Substitutions in a minibinder against a Bacillus histidine phosphatase family protein

Target sequence: MADFSGRNIDKNQLLETLKKGGYVLYFRHADPAETTGDPGLSNEGIKKSELLKSLFVREKINVLSPVWVSPAKRTKQTAEVIFGTEKIQIDTALYNMDVILKDNPVGDEKDTKVRLIKMLETIPNSEMNTVIIGHHFTFGIENIRIPYLGVVVIRPMGIGEGYEVIANLEL

Starting binder, 85 residues: GLTPEERRILARGSELRAQAYDANTKLNALDDPKPVAVGDETPEQQELIAELDRIAAKYKQIARPLKRTQRKAKRLAEEAARRGQ

Co-folded model of the target and the binder:
């Protein structure tokens, strides 16, 4: 199965890798309702989220608490359907992922960038994966296009040591 | 310190990242109040995506020497901090 950037990736091999843990999984929220304002998920978005929940359970992919979400209803509802409400933590920084691309952040952007970079660089506990449910984000120079409920799989290298995008696909 | 060529590489990387930041923020602003599925992008969104593709291609051309230079710059800054400079 090809990833979003055109690379071929063996999905079964990726799932085995995720069972071992050590990754950050950045999901775009599932399909939103067609209303204005702060819509939740469409019926299709809920259905896709339920299928993804089943995949995590079936494949025994462990997820570290908390699951990070933005303040938007669509990201919260995605996480609620897949992982339940007890694991969720809102971070307003996730509404502004673009700041990680900014060399010289100013004011509140400095803290925003620190928090986001920490999420991407922190190696999760043994056999666990960090999950972030956010919005479309290219990861800058990567120019990634993330479909609804698509995932960017990130290998953190440690705080202050960077991170690497290793895959992007629909699971 | 850094050589003139190394400074030019860092400056070029910074320019490309700034261009990517600008295009990304414009693209995300068009997506945020009403998200758009991949494949359903408007002409304005398509133009920004194409611009990001061009920036990515330019960045790829310098990625290896840029990363090497960034590591050198980090080492030099850490050394200066230890000396109190």
């Amino acid at each position: 199965m090809a990833d979003f950037s055109g690379r071929n990736i063996d999905k079964n091999q990726l799932l085995e890798t995720l069972k071992k843990g050590g990754y950050v999984l950045y999901f775009r929220h599932a399909d939103p309702a067609e209303t204005t304002g702060d819509p939740g998920l469409s019926n299709e978005g809920i259905k896709k989220s339920e299928l993804l929940k089943s995949l995590f359970v079936r494949e025994k992919i462990n997820v570290l608490s908390p699951v990070w979400v933005s303040p938007a209803k669509r990201t919260k509802q995605t996480a609620e359907v897949i992982f339940g409400t007890e694991k969720i933590q809102i971070d307003t920084a996730l509404y502004n992922m673009d700041v990680i691309l900014k060399d010289n952040p100013v004011g509140d952007e400095k803290d925003t960038k620190v928090r986001l970079i920490k999420m991407l660089e922190t190696i999760p506990n043994s056999e666990m994966n960090t999950v972030i449910i956010g919005h479309h984000f290219t990861f800058g120079i990567e120019n990634i296009r993330i479909p609804y409920l698509g995932v960017v799989v990130i290998r953190p290298m440690g705080i202050g040591e960077g991170y690497e995008v290793i895959a992007n696909l629909e699971l | 310190g850094l050589t003139p060529e190394e400074r030019r590489i860092l400056a070029r990387g910074s320019e490309l990242r700034a261009q990517a930041y600008d295009a990304n923020t414009k693209l995300n602003a068009l997506d945020d109040p009403k998200p758009v599925a991949v494949g359903d992008e408007t002409p304005e969104q398509q133009e920004l995506i194409a611009e990001l593709d061009r920036i990515a291609a330019k960045y790829k051309q310098i990625a290896r020497p840029l990363k090497r230079t960034q590591r050198k710059a980090k080492r030099l800054a850490e050394e200066a901090a230890r000396r109190g400079q």

The site on the target is mostly loops, notably the stretch from H135 to Y148, together with R28 on a strand and the helical residues R74, Y95, D98 and L101. The binder meets it with two helices and the loop between them. All structures and binding effects here are computational predictions, not experimental measurements. Each mutant is built on and compared with the baseline, the best design up to that point.

1. The first mutant combines T25V and T42S. Binder T25, in helix 1, packs against target D98, while T42, in the loop, has no lasting contact. The predicted binding verdict is favorable, and both substitutions enter the baseline. V25 still rests on D98, and S42 stays clear of the target. Valine may suit the helix better than threonine, but the contacts explain neither the gain nor which substitution supplies it.

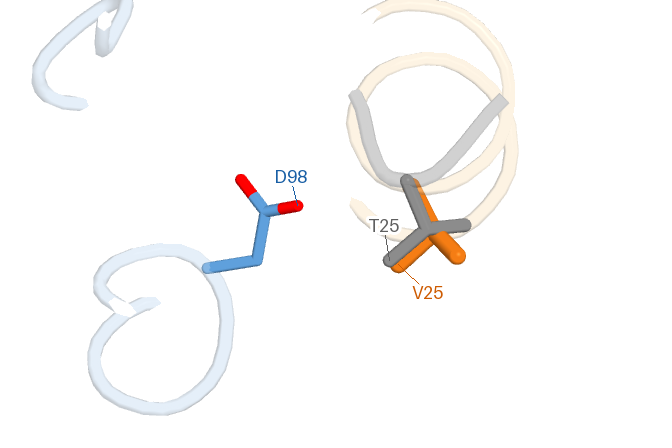
T25V beside target D98, with the old side chain gray, the new one orange and target residues blue. In every panel, a dashed line is a polar contact in that particular model; the discussion ignores those that don't recur across predictions.

2. A56S changes a helix 2 alanine that lies against target I141. This mutant is predicted to bind more strongly and becomes the baseline. S56 keeps the packing and adds a hydrogen bond to the I141 backbone. The likely reason for the gain is that a small hydroxyl reaches a polar backbone group without crowding the site.

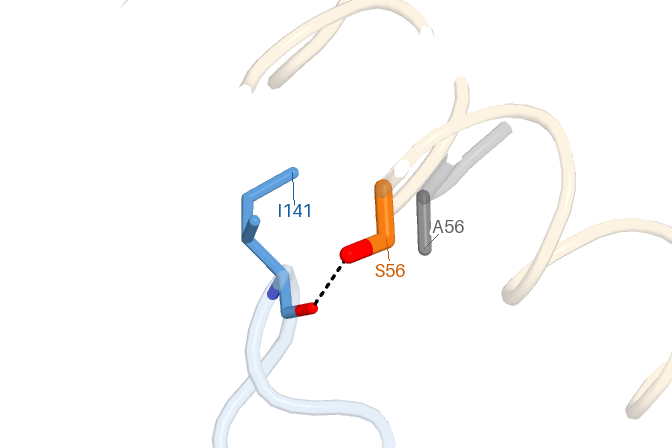
A56S beside target I141.

3. N28H and D32H both alter helix 1, where binder N28 hydrogen-bonds to target D98 and binder D32 forms a salt bridge with target R74. The pair is classified as affinity-enhancing in the prediction and is carried forward. H28 keeps the bond to D98, packs on target F137 and bonds to the backbone of target H136. H32 trades the salt bridge for a backbone hydrogen bond with R74 and packing on target Y95 and H135. Binder V36 gains a backbone bond to target Y148, while binder N24 loses a bond to D98. Added ring packing may outweigh the lost charge pair.

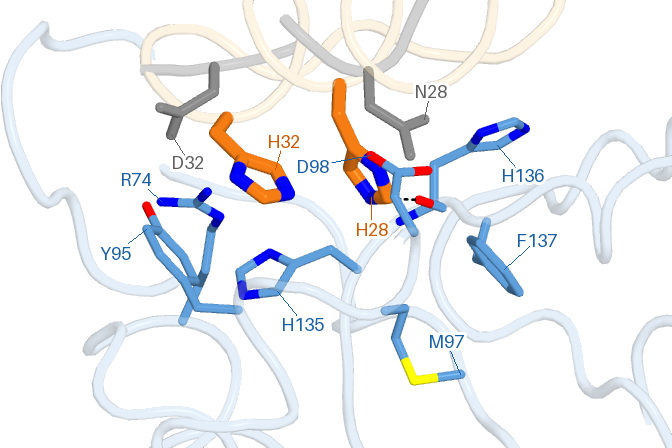
N28H and D32H among target R74, Y95, D98, H135, H136 and F137.

4. This mutant carries N24S, H32F and K34R. In helix 1, N24 touches target L101 and hydrogen-bonds to target T138, and H32 sits against target Y95 and H135; loop residue K34 has no stable partner. Predicted binding improves, so all three join the baseline. S24 hydrogen-bonds to both target D98 and T138, F32 keeps the histidine's contacts, and R34 remains free. Binder A20 and L52 now reach target G140 and T138 respectively, and binder H28 shifts its bonding from D98 and H136 to the Y95 backbone. The smaller serine may let the helices settle closer, although its share of the gain is not isolated.

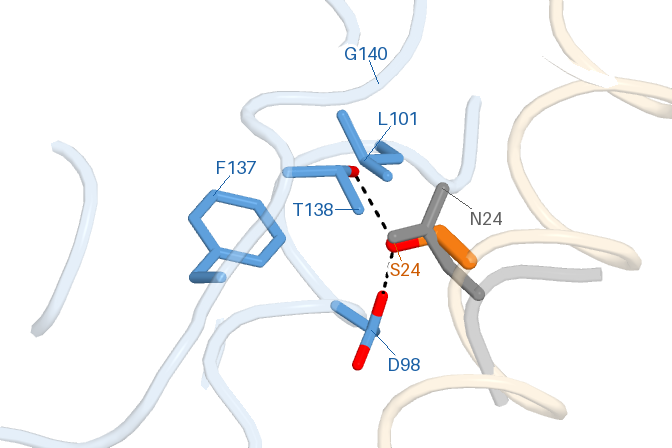
N24S near target D98, L101 and T138.

5. A37F, L52V and K74Q come together. Loop residue A37 packs and makes a backbone bond with target Y148. In helix 2, L52 contacts target T138 and N143, and binder K74 bonds to the target G160 backbone and pairs with E161. The predicted verdict is strongly unfavorable, and the baseline stays. F37 loses the backbone bond, V52 no longer reaches T138, and uncharged Q74 holds neither partner. Any of these losses could contribute.

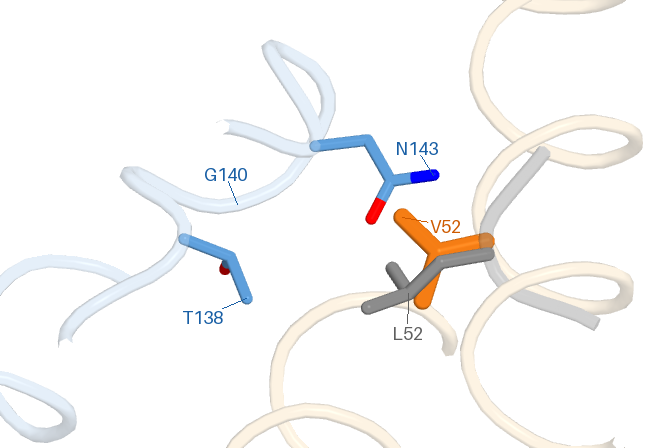
L52V near target T138, G140 and N143.

6. E41I replaces the loop glutamate that forms a salt bridge with target R145. The mutant is expected to bind far less strongly and is dropped. No reliable pose emerges, so its contacts cannot be read. Isoleucine cannot pair with arginine, which suggests that the charge pair helps secure the loop.

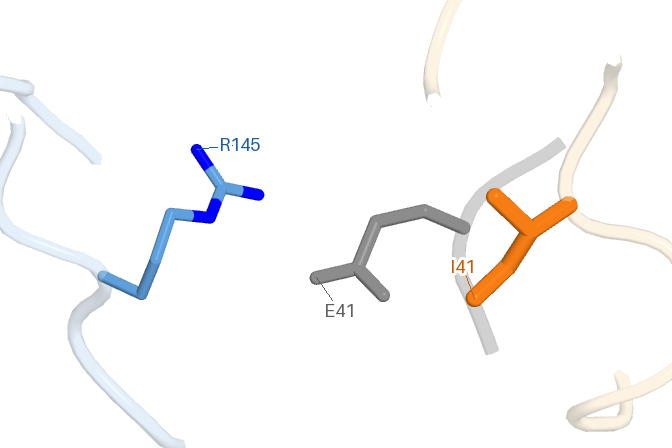
E41I beside target R145, with the mutant laid onto the baseline pose.

7. P35I and V38T both change the loop. Binder P35 nestles among target H29, P32, R74 and Y148, with a backbone bond to Y148, and V38 lies on target R145, I146 and P147. The prediction classes this mutant as strongly affinity-reducing, and it is not kept. The pose moves, neither new residue holds a contact, and binder D31 loses its salt bridge to target R28. The loop may depend on proline's rigidity, valine's nonpolar surface, or both.

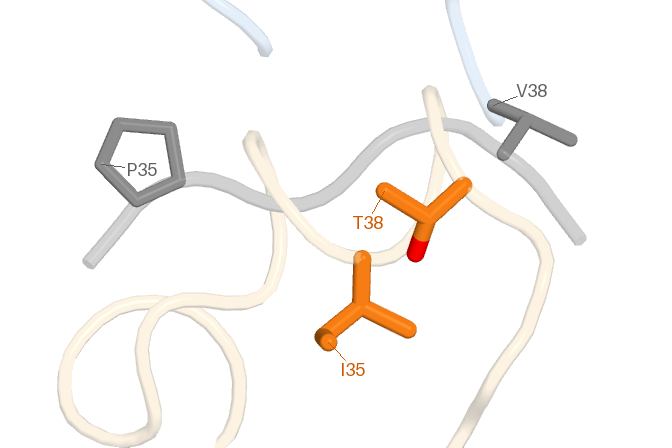
P35I and V38T, with the old binder laid onto the new pose and no target residue near enough to draw.

8. F32Y is paired with A37I. Binder F32 packs on target Y95 and H135, and A37 lies against target Y148. The effect on predicted binding is a large reduction, leaving the baseline unchanged. Both new residues lose hold of the target, and the bridge from binder D31 to target R28 breaks. The added hydroxyl may not fit, or the branched isoleucine may distort the loop; this mutant cannot separate the two.

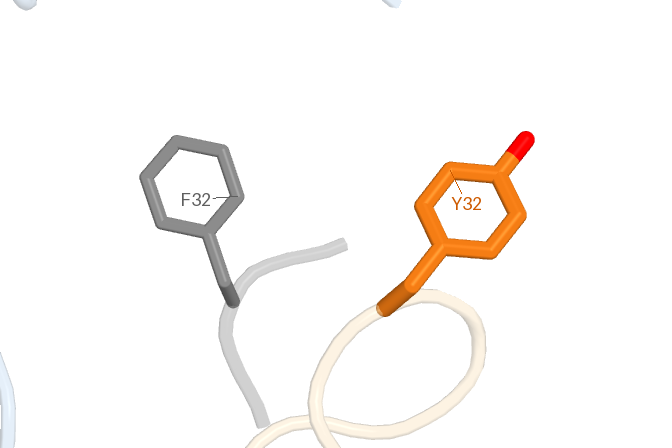
F32Y, with the old binder laid onto the new pose and no target residue near enough to draw.

9. F32N and V38S replace the helix 1 ring on target Y95 and H135 and the loop valine on target R145 to P147. The computed verdict is strongly unfavorable, and neither is retained. N32 only grazes target R74 and H135, and S38 makes no persistent contact. Both are smaller and more polar than the residues they replace, so lost packing is a plausible cause.

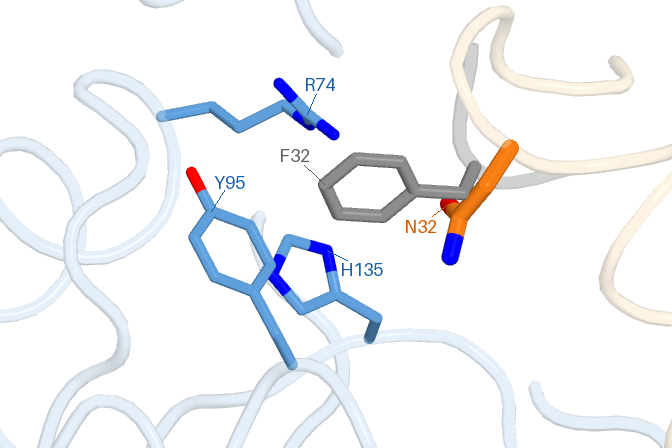
F32N near target R74, Y95 and H135.

10. L27A shortens a helix 1 leucine that just brushes target T138 and R145, and L52I reshapes the helix 2 leucine on target T138 and N143. This mutant is predicted to bind much less strongly and is set aside. A27 loses touch with the target, and I52 keeps only N143. Binder A20 and S24 also lose their packing on target G140 and T138. Branching near the backbone at position 52, or a gap at position 27, may upset how the helices sit.

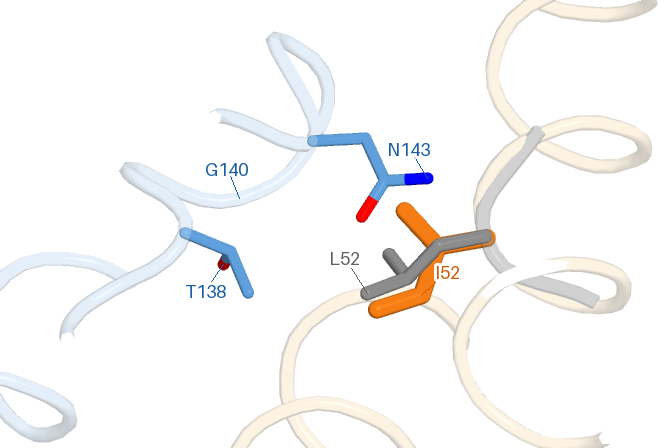
L52I near target T138, G140 and N143.

11. H28R, F32H and I49M span both helices. Binder H28 bonds to the target Y95 backbone, F32 packs on target Y95 and H135, and I49 has a backbone bond with target N143 and packs on R145. The predicted classification is affinity-reducing, so the baseline stands. The new binder arginine bonds to target N96 and forms a salt bridge with D98, and M49 preserves the old contacts. However, H32 lacks the backbone bond to target R74, and binder S24 loses its packing on target T138. The new charge pair apparently does not offset these changes in fit.

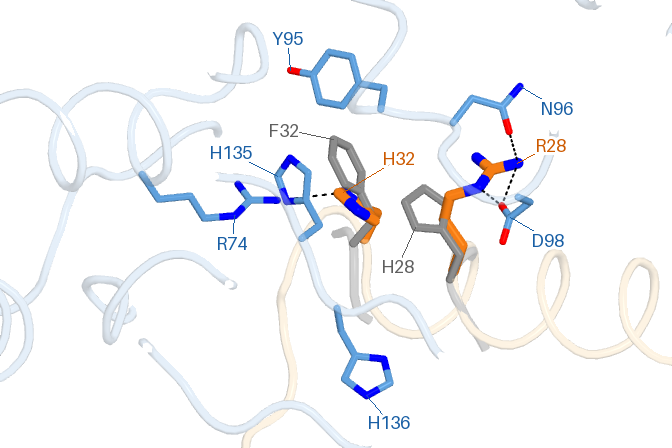
F32H and H28R among target R74, Y95, N96, D98 and H135.

12. I49M is now made alone, at the helix 2 position touching target N143 and R145. It does essentially nothing to predicted binding and is not adopted. Methionine keeps the same contacts, probably because the backbone bond needs no particular side chain and either residue can lie against R145. This points to positions 28 and 32 as the likelier source of the loss in mutant 11.

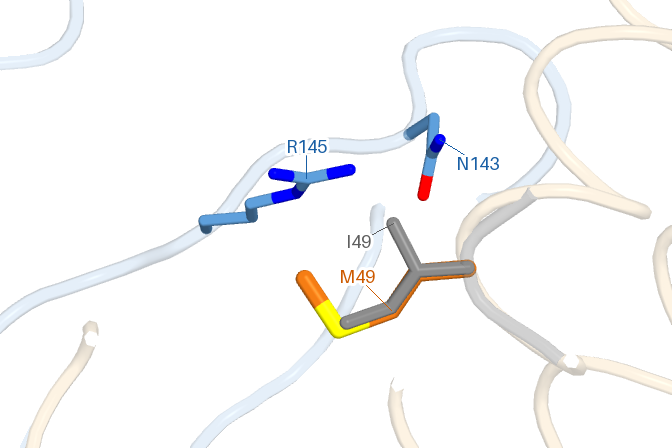
I49M beside target N143 and R145.

13. H28F and F32E alter the helix 1 histidine bonded to the target Y95 backbone and the phenylalanine on target Y95 and H135. The predicted verdict is strongly unfavorable, and the pair is discarded. F28 packs widely, from target Y95 to D98 and on H136 and F137, but its ring cannot make the hydrogen bond. E32 keeps the former contacts. Binder S24 and I49 lose their bonds to target D98 and N143. Broader packing may be a poor exchange for those bonds, and burying part of a glutamate could add to the cost.

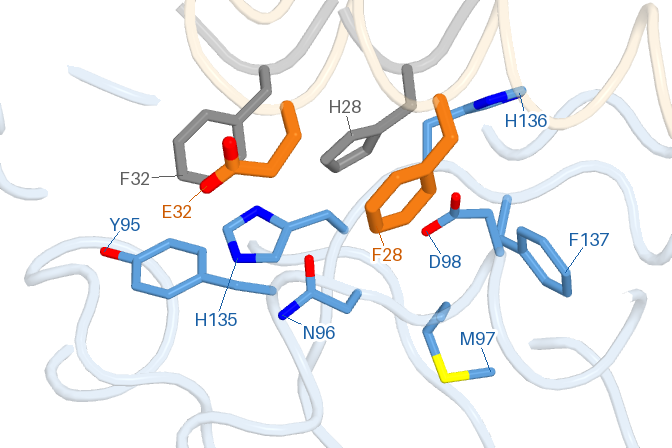
H28F and F32E among target Y95, D98, H135, H136 and F137.

14. L16R accompanies L52I. Binder L16, in helix 1, lightly touches target I141, while L52 contacts target T138 and N143. The mutant is expected to bind far more weakly, and the baseline is kept. Without a dependable pose, contacts offer no explanation. A charge near nonpolar I141 could be unwelcome, but L52I also appears in mutant 10.

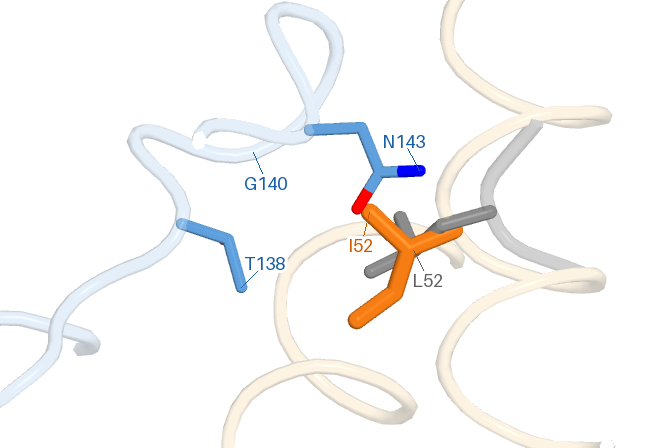
L52I near target T138, G140 and N143, with the mutant laid onto the baseline pose.

15. E41Y and L52I replace the loop glutamate paired with target R145 and the leucine on target T138 and N143. The prediction is affinity-reducing, and neither is carried forward. Y41 gives up the salt bridge but packs on R145 and hydrogen-bonds to target H136, perhaps compensating in part. I52 again misses T138. Binder A20, S24 and P35 lose packing on target G140, T138 and Y148 respectively, suggesting a looser fit overall.

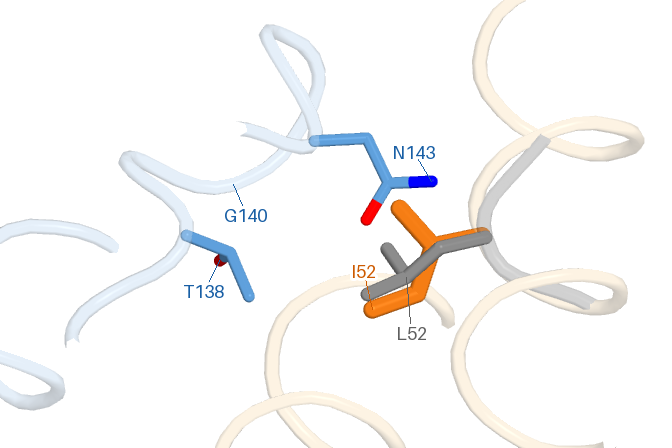
L52I beside target T138, G140 and N143.

16. Y21Q changes a helix 1 tyrosine lying across target D98, L101 and K102, and D53G removes a helix 2 side chain bonded to target N143. Predicted binding is essentially unchanged, and the baseline remains. Q21 still packs on L101 and K102, while G53 scarcely reaches N143. Binder S14, I49 and K74 lose polar links to target D103, N143 and E161, and binder H28 gains packing on target N96. The contacts do not explain why these losses cost so little.

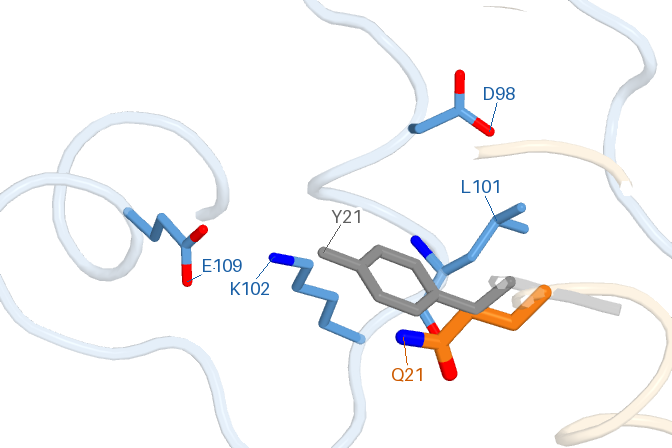
Y21Q near target D98, L101, K102 and E109.

The best design is mutant 4, which differs from the start by N24S, T25V, N28H, D32F, K34R, T42S and A56S. It is predicted to bind far better, with a confidently modelled interface.

Final sequence: GLTPEERRILARGSELRAQAYDASVKLHALDFPRPVAVGDESPEQQELIAELDRISAKYKQIARPLKRTQRKAKRLAEEAARRGQ

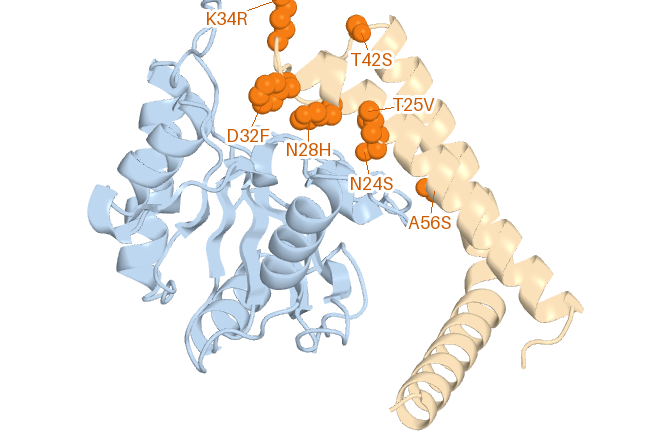
The final complex, with the target pale blue, the binder pale orange and side chains that differ from the start as orange spheres.

The predictions favor small hydroxyl side chains where the helices meet the target's 135 to 148 loop: binder S56 at the I141 backbone, supported by a single substitution, and S24 at T138 and nearby D98. They also favor histidine at binder position 28, bonded to the target Y95 backbone, and phenylalanine at 32, against target Y95 and H135, though these arrive only in combinations. In the binder loop, they favor keeping P35, a small A37 and a nonpolar V38 along the target surface around Y148, with acidic E41 facing target R145.

Binder position 52 appears to prefer leucine, which reaches target T138; every mutant with valine or isoleucine there fares worse, though always with other substitutions present. Position 49 accepts methionine, and positions 21 and 53 tolerate the one joint change tried. The predictions argue against removing the charge at 41, enlarging 37 or making 38 polar, and against trusting a new salt bridge or wider packing when neighboring contacts are lost in exchange.